# Designing a nanobody against HisIE

The target is histidine biosynthesis bifunctional protein HisIE, or possibly one domain of it.

Target sequence: MGSETTAAGDALDALDWNKGDGLLPVIVQDADNLRVLMLGYMNAEALAVTRARGEVTFFSRSKQRLWTKGESSGNVLRVVAIETDCDADTLLVQARPHGPTCHLGRTSCFPTAPSQFLGSLDALIAEREHERPHGSYTTKLFEQGIRRIAQKVGEEGVETALAGVVQGDAELLGESADLLYHLIVLLRARGLGLGDAVALLESRHK

Starting nanobody, numbered sequentially like the target: DVQLVESGGGLVQPGGSLRLSCAASESTIGKYAIAWYRQGPGEQRELVAVILRDGSTYYADSVKGRFTISRDNAKNMVYLLMSNLRPEDTAVYYCNRDVFRPWGQGTQVTVSS

Here is the predicted structure of the unmutated complex.
């Protein structure tokens, strides 16, 4: 499996610009939690600039010019991946937003767009491992080291099992959340991420 | 996939000119948008200019009016003509198709008196 993103980049050189009069619709999705953030449009120049800058740049029909999302506010969308659909007439951009995407201050232009929060949590824990902000519980765990982190996973695992048998829903959910959090910390302490465990689970699914 | 090799860097005095070259490994340079980037000492790499497949161009504000990107399909080359150079243009210059592809070694431009 030669997992290179350059194949997606090559497909981007063969897009069907004619169908939409030189414009393609672009779906922007959060790369970590998969939430759909917005829809916009690109012409060939906007796409080329998006790829060259690594920040999502649209084409404005009304202003007849390129527009980098967040160029004034700083709320840019950093590009992680770009792909096209089977007809080469629509773009999917996976991005990491810096700040709210919607002009109303919302995370997404779609108020109830679903997301997988565990993906965002995994990304946050990885950032905390790298940056080690003062006062952070996560920083203290990484500073204490793998044996303490492993102890927390074991404790939360036992507490979750006990809650499942003898406690109410609130206690079970609390212990389950603590277990998930500490498991992610353990994976990161070993240079892995939640996505690695999820990929293994997916490979076992029939 | 096309490999790109930068050349033409050197030492130049402020106000001077220099032309960088980006050579493609295949006779297909006209099939792609090509961009020039630069990275100064201790700085992040930044976009300088883009030339699209149809020949249209985009420039970073810091170089507009001083730099010109061009393509010669017959020679399979993309060029960056840098005029009125300033000390702050000192950097390693790279060409690439986008920020997601591997970077070459680049070519050093040093602007000093």

Nothing here is measured; every structure and every effect on binding is a prediction.

## CDR loops facing the target's helices

The predicted effect of the nanobody edits Y32E/L52I on binding is neutral, so the starting design remains the parent sequence, the best so far. In CDR1, Y32 packs against target D13, whereas E32 puts a like charge beside it. In CDR2, L52 rests on target E45 and A48, and I52 keeps only A48. New packing between binder F100 and target V80 may offset these changes.

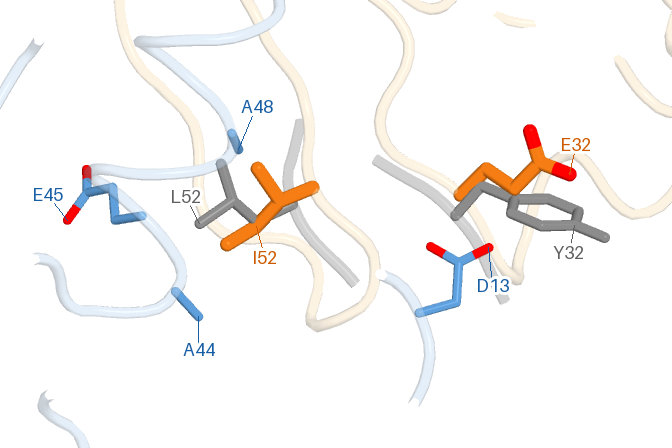
Y32E/L52I near target D13, E45 and A48, with old side chains gray, new ones orange and target residues blue. The close-ups each come from a single predicted structure, whose polar contacts are dashed; the text counts only contacts that most of the models share.

The L52H/D98E variant is predicted to bind much less strongly than the parent sequence, and no reliable pose emerges. In the parent, D98 of CDR3 packs against target R51 and forms a salt bridge with it. Glutamate keeps the charge but adds length, while histidine brings polarity to the packing site at 52. Either could be responsible.

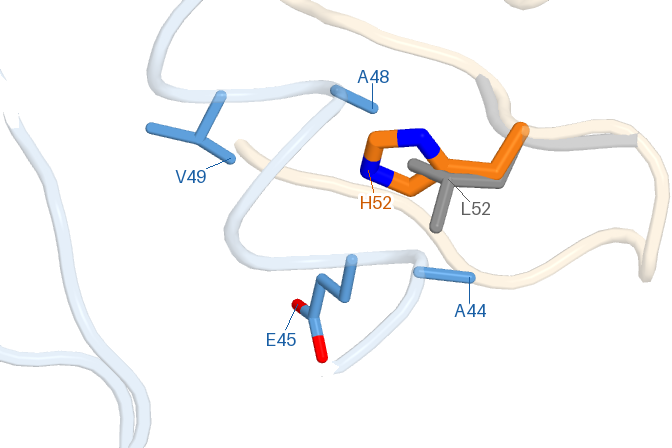
L52H laid onto the parent's pose, near target A44, E45, A48 and V49.

Against the target, D98W/R101H performs far worse than the parent sequence in the prediction, again without a dependable pose. Binder R101 sits near target R51, so histidine might ease repulsion there, but tryptophan cannot replace the salt bridge of D98.

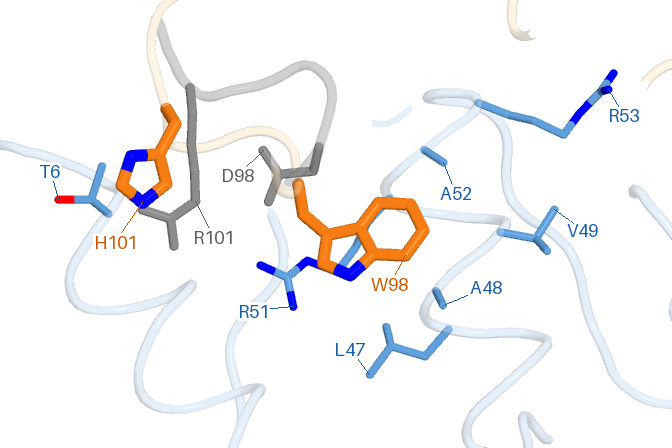
D98W/R101H laid onto the parent's pose, near target R51, A52 and R53.

The computed effect of L52F/R53S is negative. F52 keeps target E45 and A48 and also reaches V49, while S53 gives up the faint contact of binder R53 with target D13. Wider packing is no guarantee of improvement, and losing a positive charge near an aspartate may contribute.

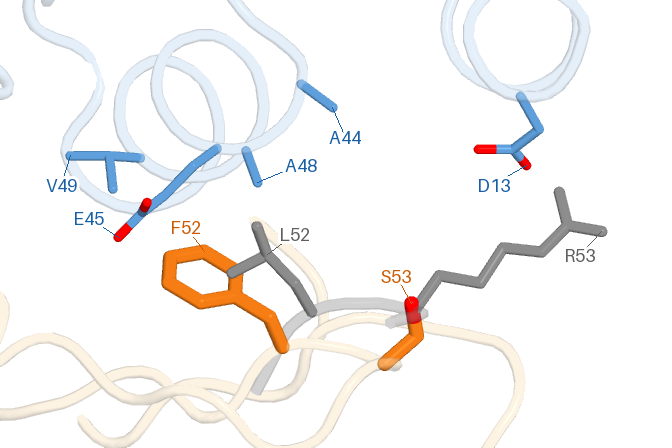
L52F/R53S near target D13, E45, A48 and V49.

The D98I/V99I variant is expected to bind far more weakly than the parent sequence and has no credible pose. Binder V99 makes a backbone-to-backbone hydrogen bond with target R51, which isoleucine could in principle keep. The lost charge at 98 is the likelier cause.

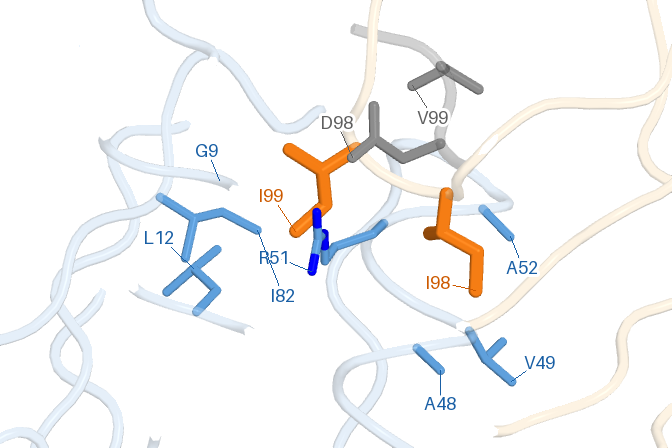
D98I/V99I laid onto the parent's pose, near target A48, R51 and A52.

L52I/R53K is predicted to perform better than the parent sequence and takes its place. I52 packs on target E45 and A48 as leucine does, and K53 grazes target D13 as arginine does. The contacts do not explain the gain.

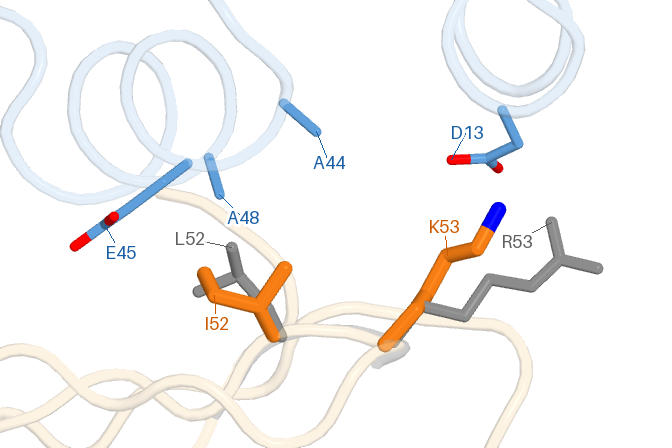
L52I/R53K near target D13, A44, E45 and A48.

## Aromatic contacts and the CDR3 loop

The modelled effect of V50T/Y58S is strongly negative. Binder position 50 only brushes target A52 with either side chain. Y58 of CDR2, however, packs against target V49, which the small serine scarcely reaches. Losing the ring's cover over this nonpolar residue probably matters most.

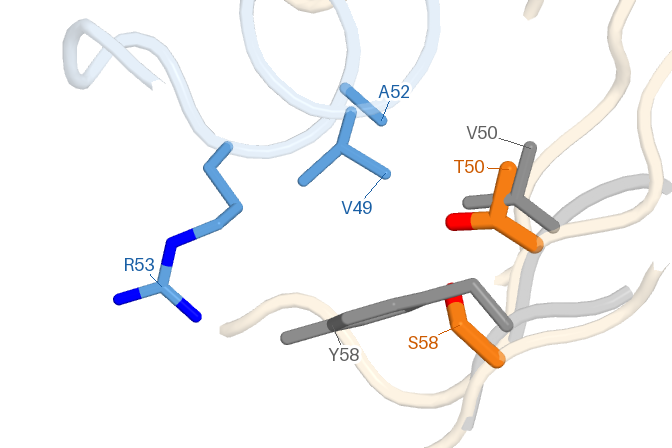
V50T/Y58S near target V49, A52 and R53.

The Y32H/F100Y variant is predicted to bind less strongly than the parent sequence. H32 only skims target D10 and D13, in place of tyrosine's packing on D13. In CDR3, F100 packs on target T6 and V79; Y100 keeps V79 and hydrogen-bonds to its backbone, but loses T6. The salt bridge from binder R97 to target D13 also disappears, so the new bond may be outweighed.

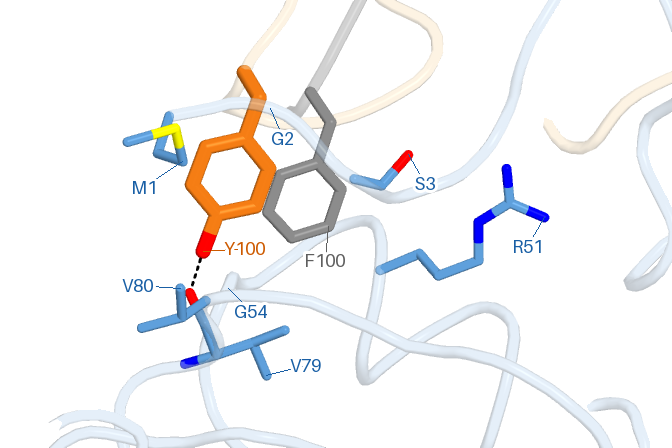
F100Y near target R51, G54, V79 and V80.

R97W/F100W performs far worse than the parent sequence in the model, with no trustworthy pose. Tryptophan at 97 removes a like charge near target R51, but also the partner for target D13. At 100, it may be too bulky for the site by target T6 and V79.

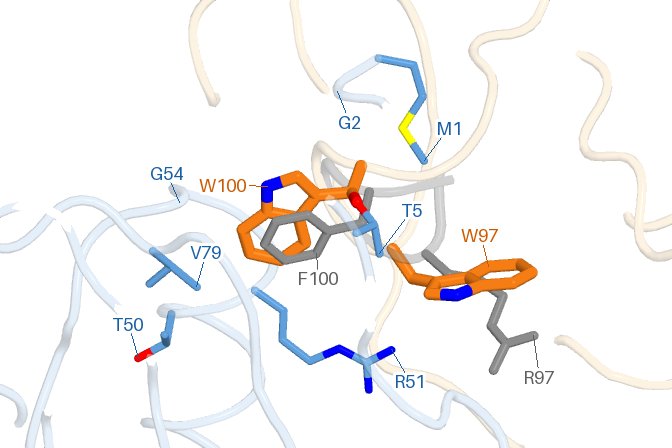
R97W/F100W near target T50, R51, G54 and V79.

The predicted effect of D98G/V99K is strongly negative, and the pose is uncertain. Glycine removes the salt bridge to target R51 and may loosen the loop that holds the backbone hydrogen bond at 99. Lysine adds a positive charge nearby. This variant alone cannot separate their effects.

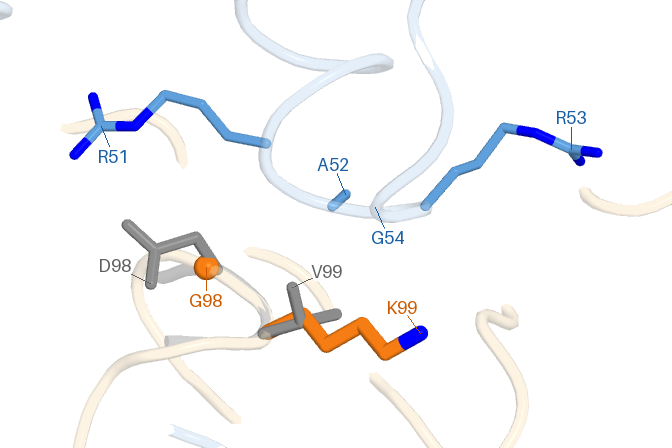
D98G/V99K near target R51, A52, R53 and G54.

The D98G/F100W variant is likewise expected to bind far less strongly than the parent sequence, without a convincing pose. It removes the acid facing target R51 and enlarges the ring that meets target T6 and V79. Every replacement of D98 has come with a large loss, which points to the aspartate, although each carries a second edit.

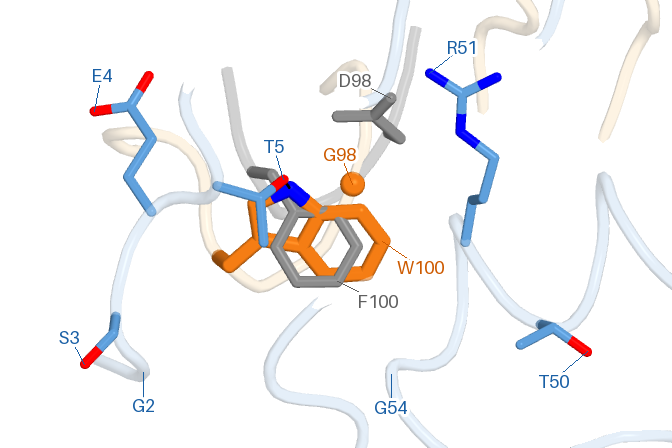
D98G/F100W near target T5, T50, R51 and G54.

K53R/F100Y is computed to perform worse than the parent sequence. Binder R53 turns a glancing contact into a hydrogen bond with the backbone of target D13, and Y100 again bonds to the backbone of target V79. Yet position 100 leaves target T6, and binder Y32 stops packing on D13. The lost packing may count for more than the added bonds.

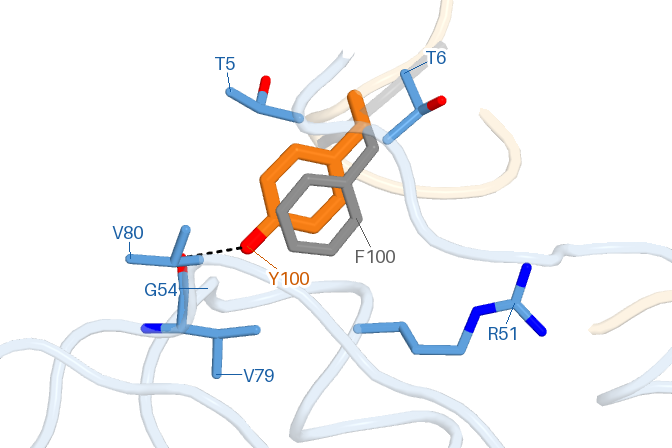
F100Y near target T6, R51, G54 and V79.

## Around target A48 and the edges of the interface

The predicted effect of A33D/V99K is positive, and this variant becomes the parent sequence. In CDR1, D33 packs on target A48, which alanine hardly reaches. K99 keeps the backbone bond to target R51 and adds packing on target A52, R53 and G54, as suits a long, flexible side chain. Binder K53 gains a hydrogen bond to the backbone of target D13 and F100 packs on R51, while Y32 leaves D13. Neither edit can take sole credit, but the tolerance of K99 suggests that glycine was the problem in D98G/V99K.

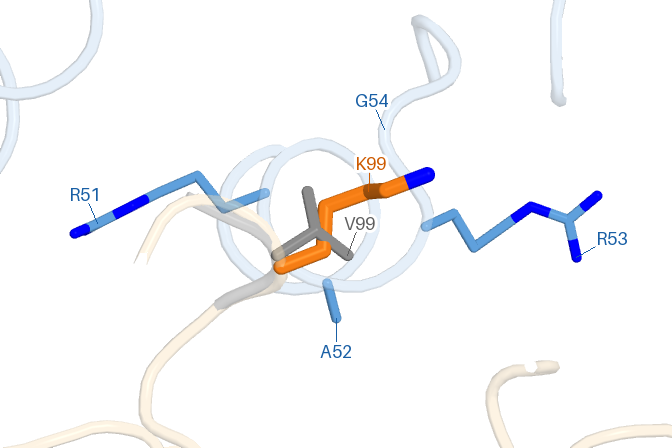
V99K near target R51, A52, R53 and G54.

The D33V/K53L variant is predicted to bind much less strongly than the new parent sequence. V33 still packs on target A48, but L53 gives up the bond to target D13, and a backbone hydrogen bond to target E45 appears instead. Binder I52 loses target A48, K99 loses target G54, and R97 is no longer close to target R51. Removing both charges seems to shift the pose.

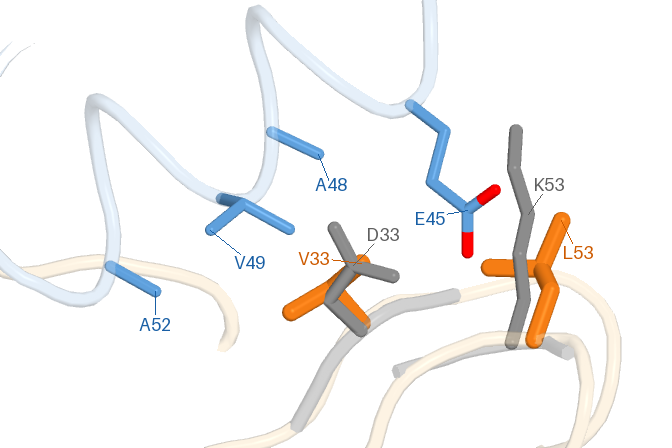
D33V/K53L near target E45, A48, V49 and A52, with the old binder laid onto the new pose.

I52L/S56R performs better than the parent sequence in the prediction and is carried forward. The restored leucine packs on target A44 as well as E45 and A48. S56 in CDR2 has no lasting contact, whereas R56 lightly touches target A44 and E45. Broader packing and a positive charge near the glutamate could both help.

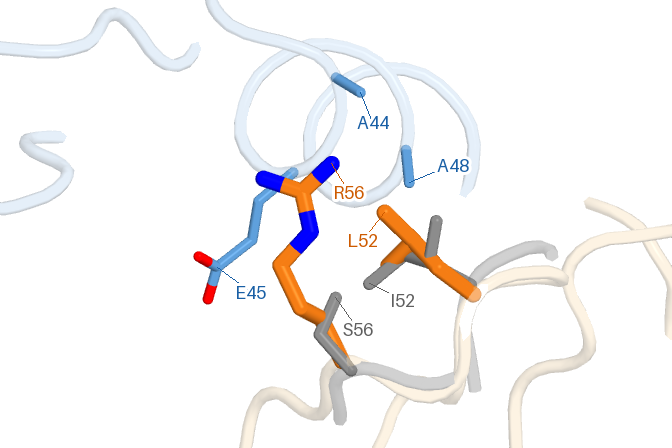
I52L/S56R near target A44, E45 and A48.

The computed effect of D33N/Y58N is strongly negative. N33 retains only a faint contact with target A48, where aspartate packs. Y58 in this parent spans target V49 and L66; N58 keeps V49 and hydrogen-bonds to target E45, but loses L66. As with serine, a small polar side chain appears to be a poor substitute for the ring.

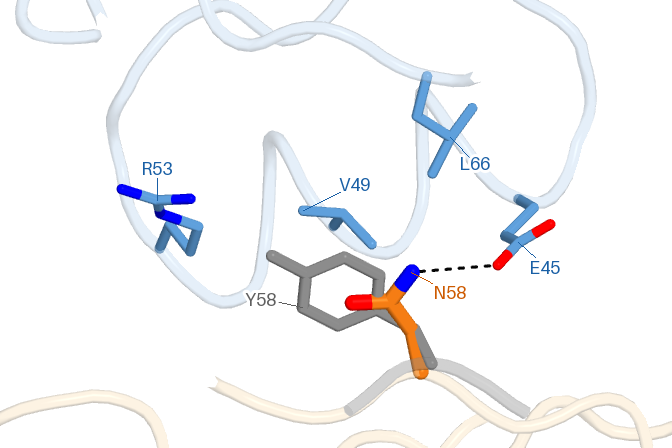
Y58N near target E45, V49, R53 and L66.

The F100D/R101K variant is expected to bind less strongly than the parent sequence. F100 packs on target T6, G54 and V79, while D100 makes no lasting contact, and binder D33 loses target A48. K101 and R97 no longer sit near target R51, and binder R56 gains a salt bridge with target E45. These better charge arrangements apparently cannot make up for the lost packing.

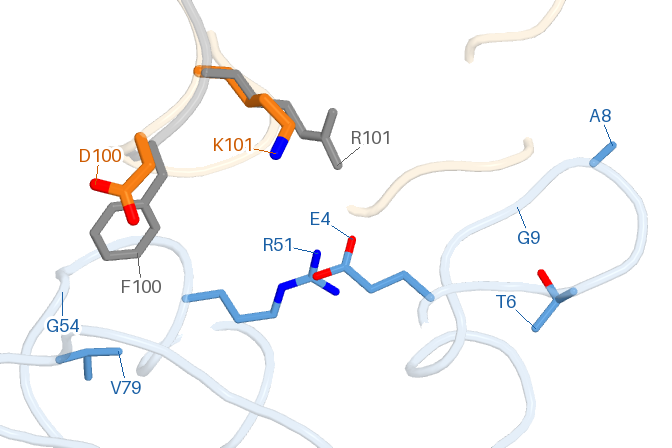
F100D/R101K near target T6, R51, G54 and V79.

## The interface as a whole

The best design is the parent sequence reached with I52L/S56R, which differs from the start by A33D/R53K/S56R/V99K. It is predicted to bind far better than the starting nanobody, with moderate confidence in the interface.

Final sequence: DVQLVESGGGLVQPGGSLRLSCAASESTIGKYDIAWYRQGPGEQRELVAVILKDGRTYYADSVKGRFTISRDNAKNMVYLLMSNLRPEDTAVYYCNRDKFRPWGQGTQVTVSS

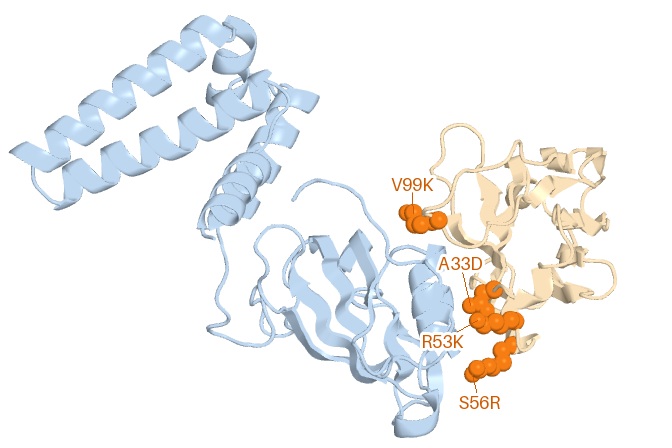
The final complex, with the target pale blue, the binder pale orange and the side chains that differ from the start as orange spheres.

The predictions favor a binder anchored at target R51, with aspartate at 98 for the salt bridge and a backbone hydrogen bond from 99. Lysine suits 99, though its extra packing does not persist in the final model. Phenylalanine is preferred at 100, against target T6, G54 and V79. Binder R97 and R101 remain near R51 despite the like charge, and no variant replacing either improves the prediction.

Along the target's helix, the predictions favor aspartate at 33 against A48, leucine or isoleucine at 52 against E45 and A48, and tyrosine at 58 over V49 and nearby L66. Lysine is preferred at 53, where it forms a salt bridge with target D13 in the final model, and arginine fits at 56 near target E45. The binder's framework residues Y37 and L47 pack on target A52, with Y37 also hydrogen-bonding to its backbone; neither is tested by an edit.

Because all edits come in pairs, these preferences are inferences. The predictions argue against replacing D98, shrinking Y58, swapping F100 for tyrosine, tryptophan or aspartate, removing the charges at 33 and 53, and trading established packing for an extra hydrogen bond.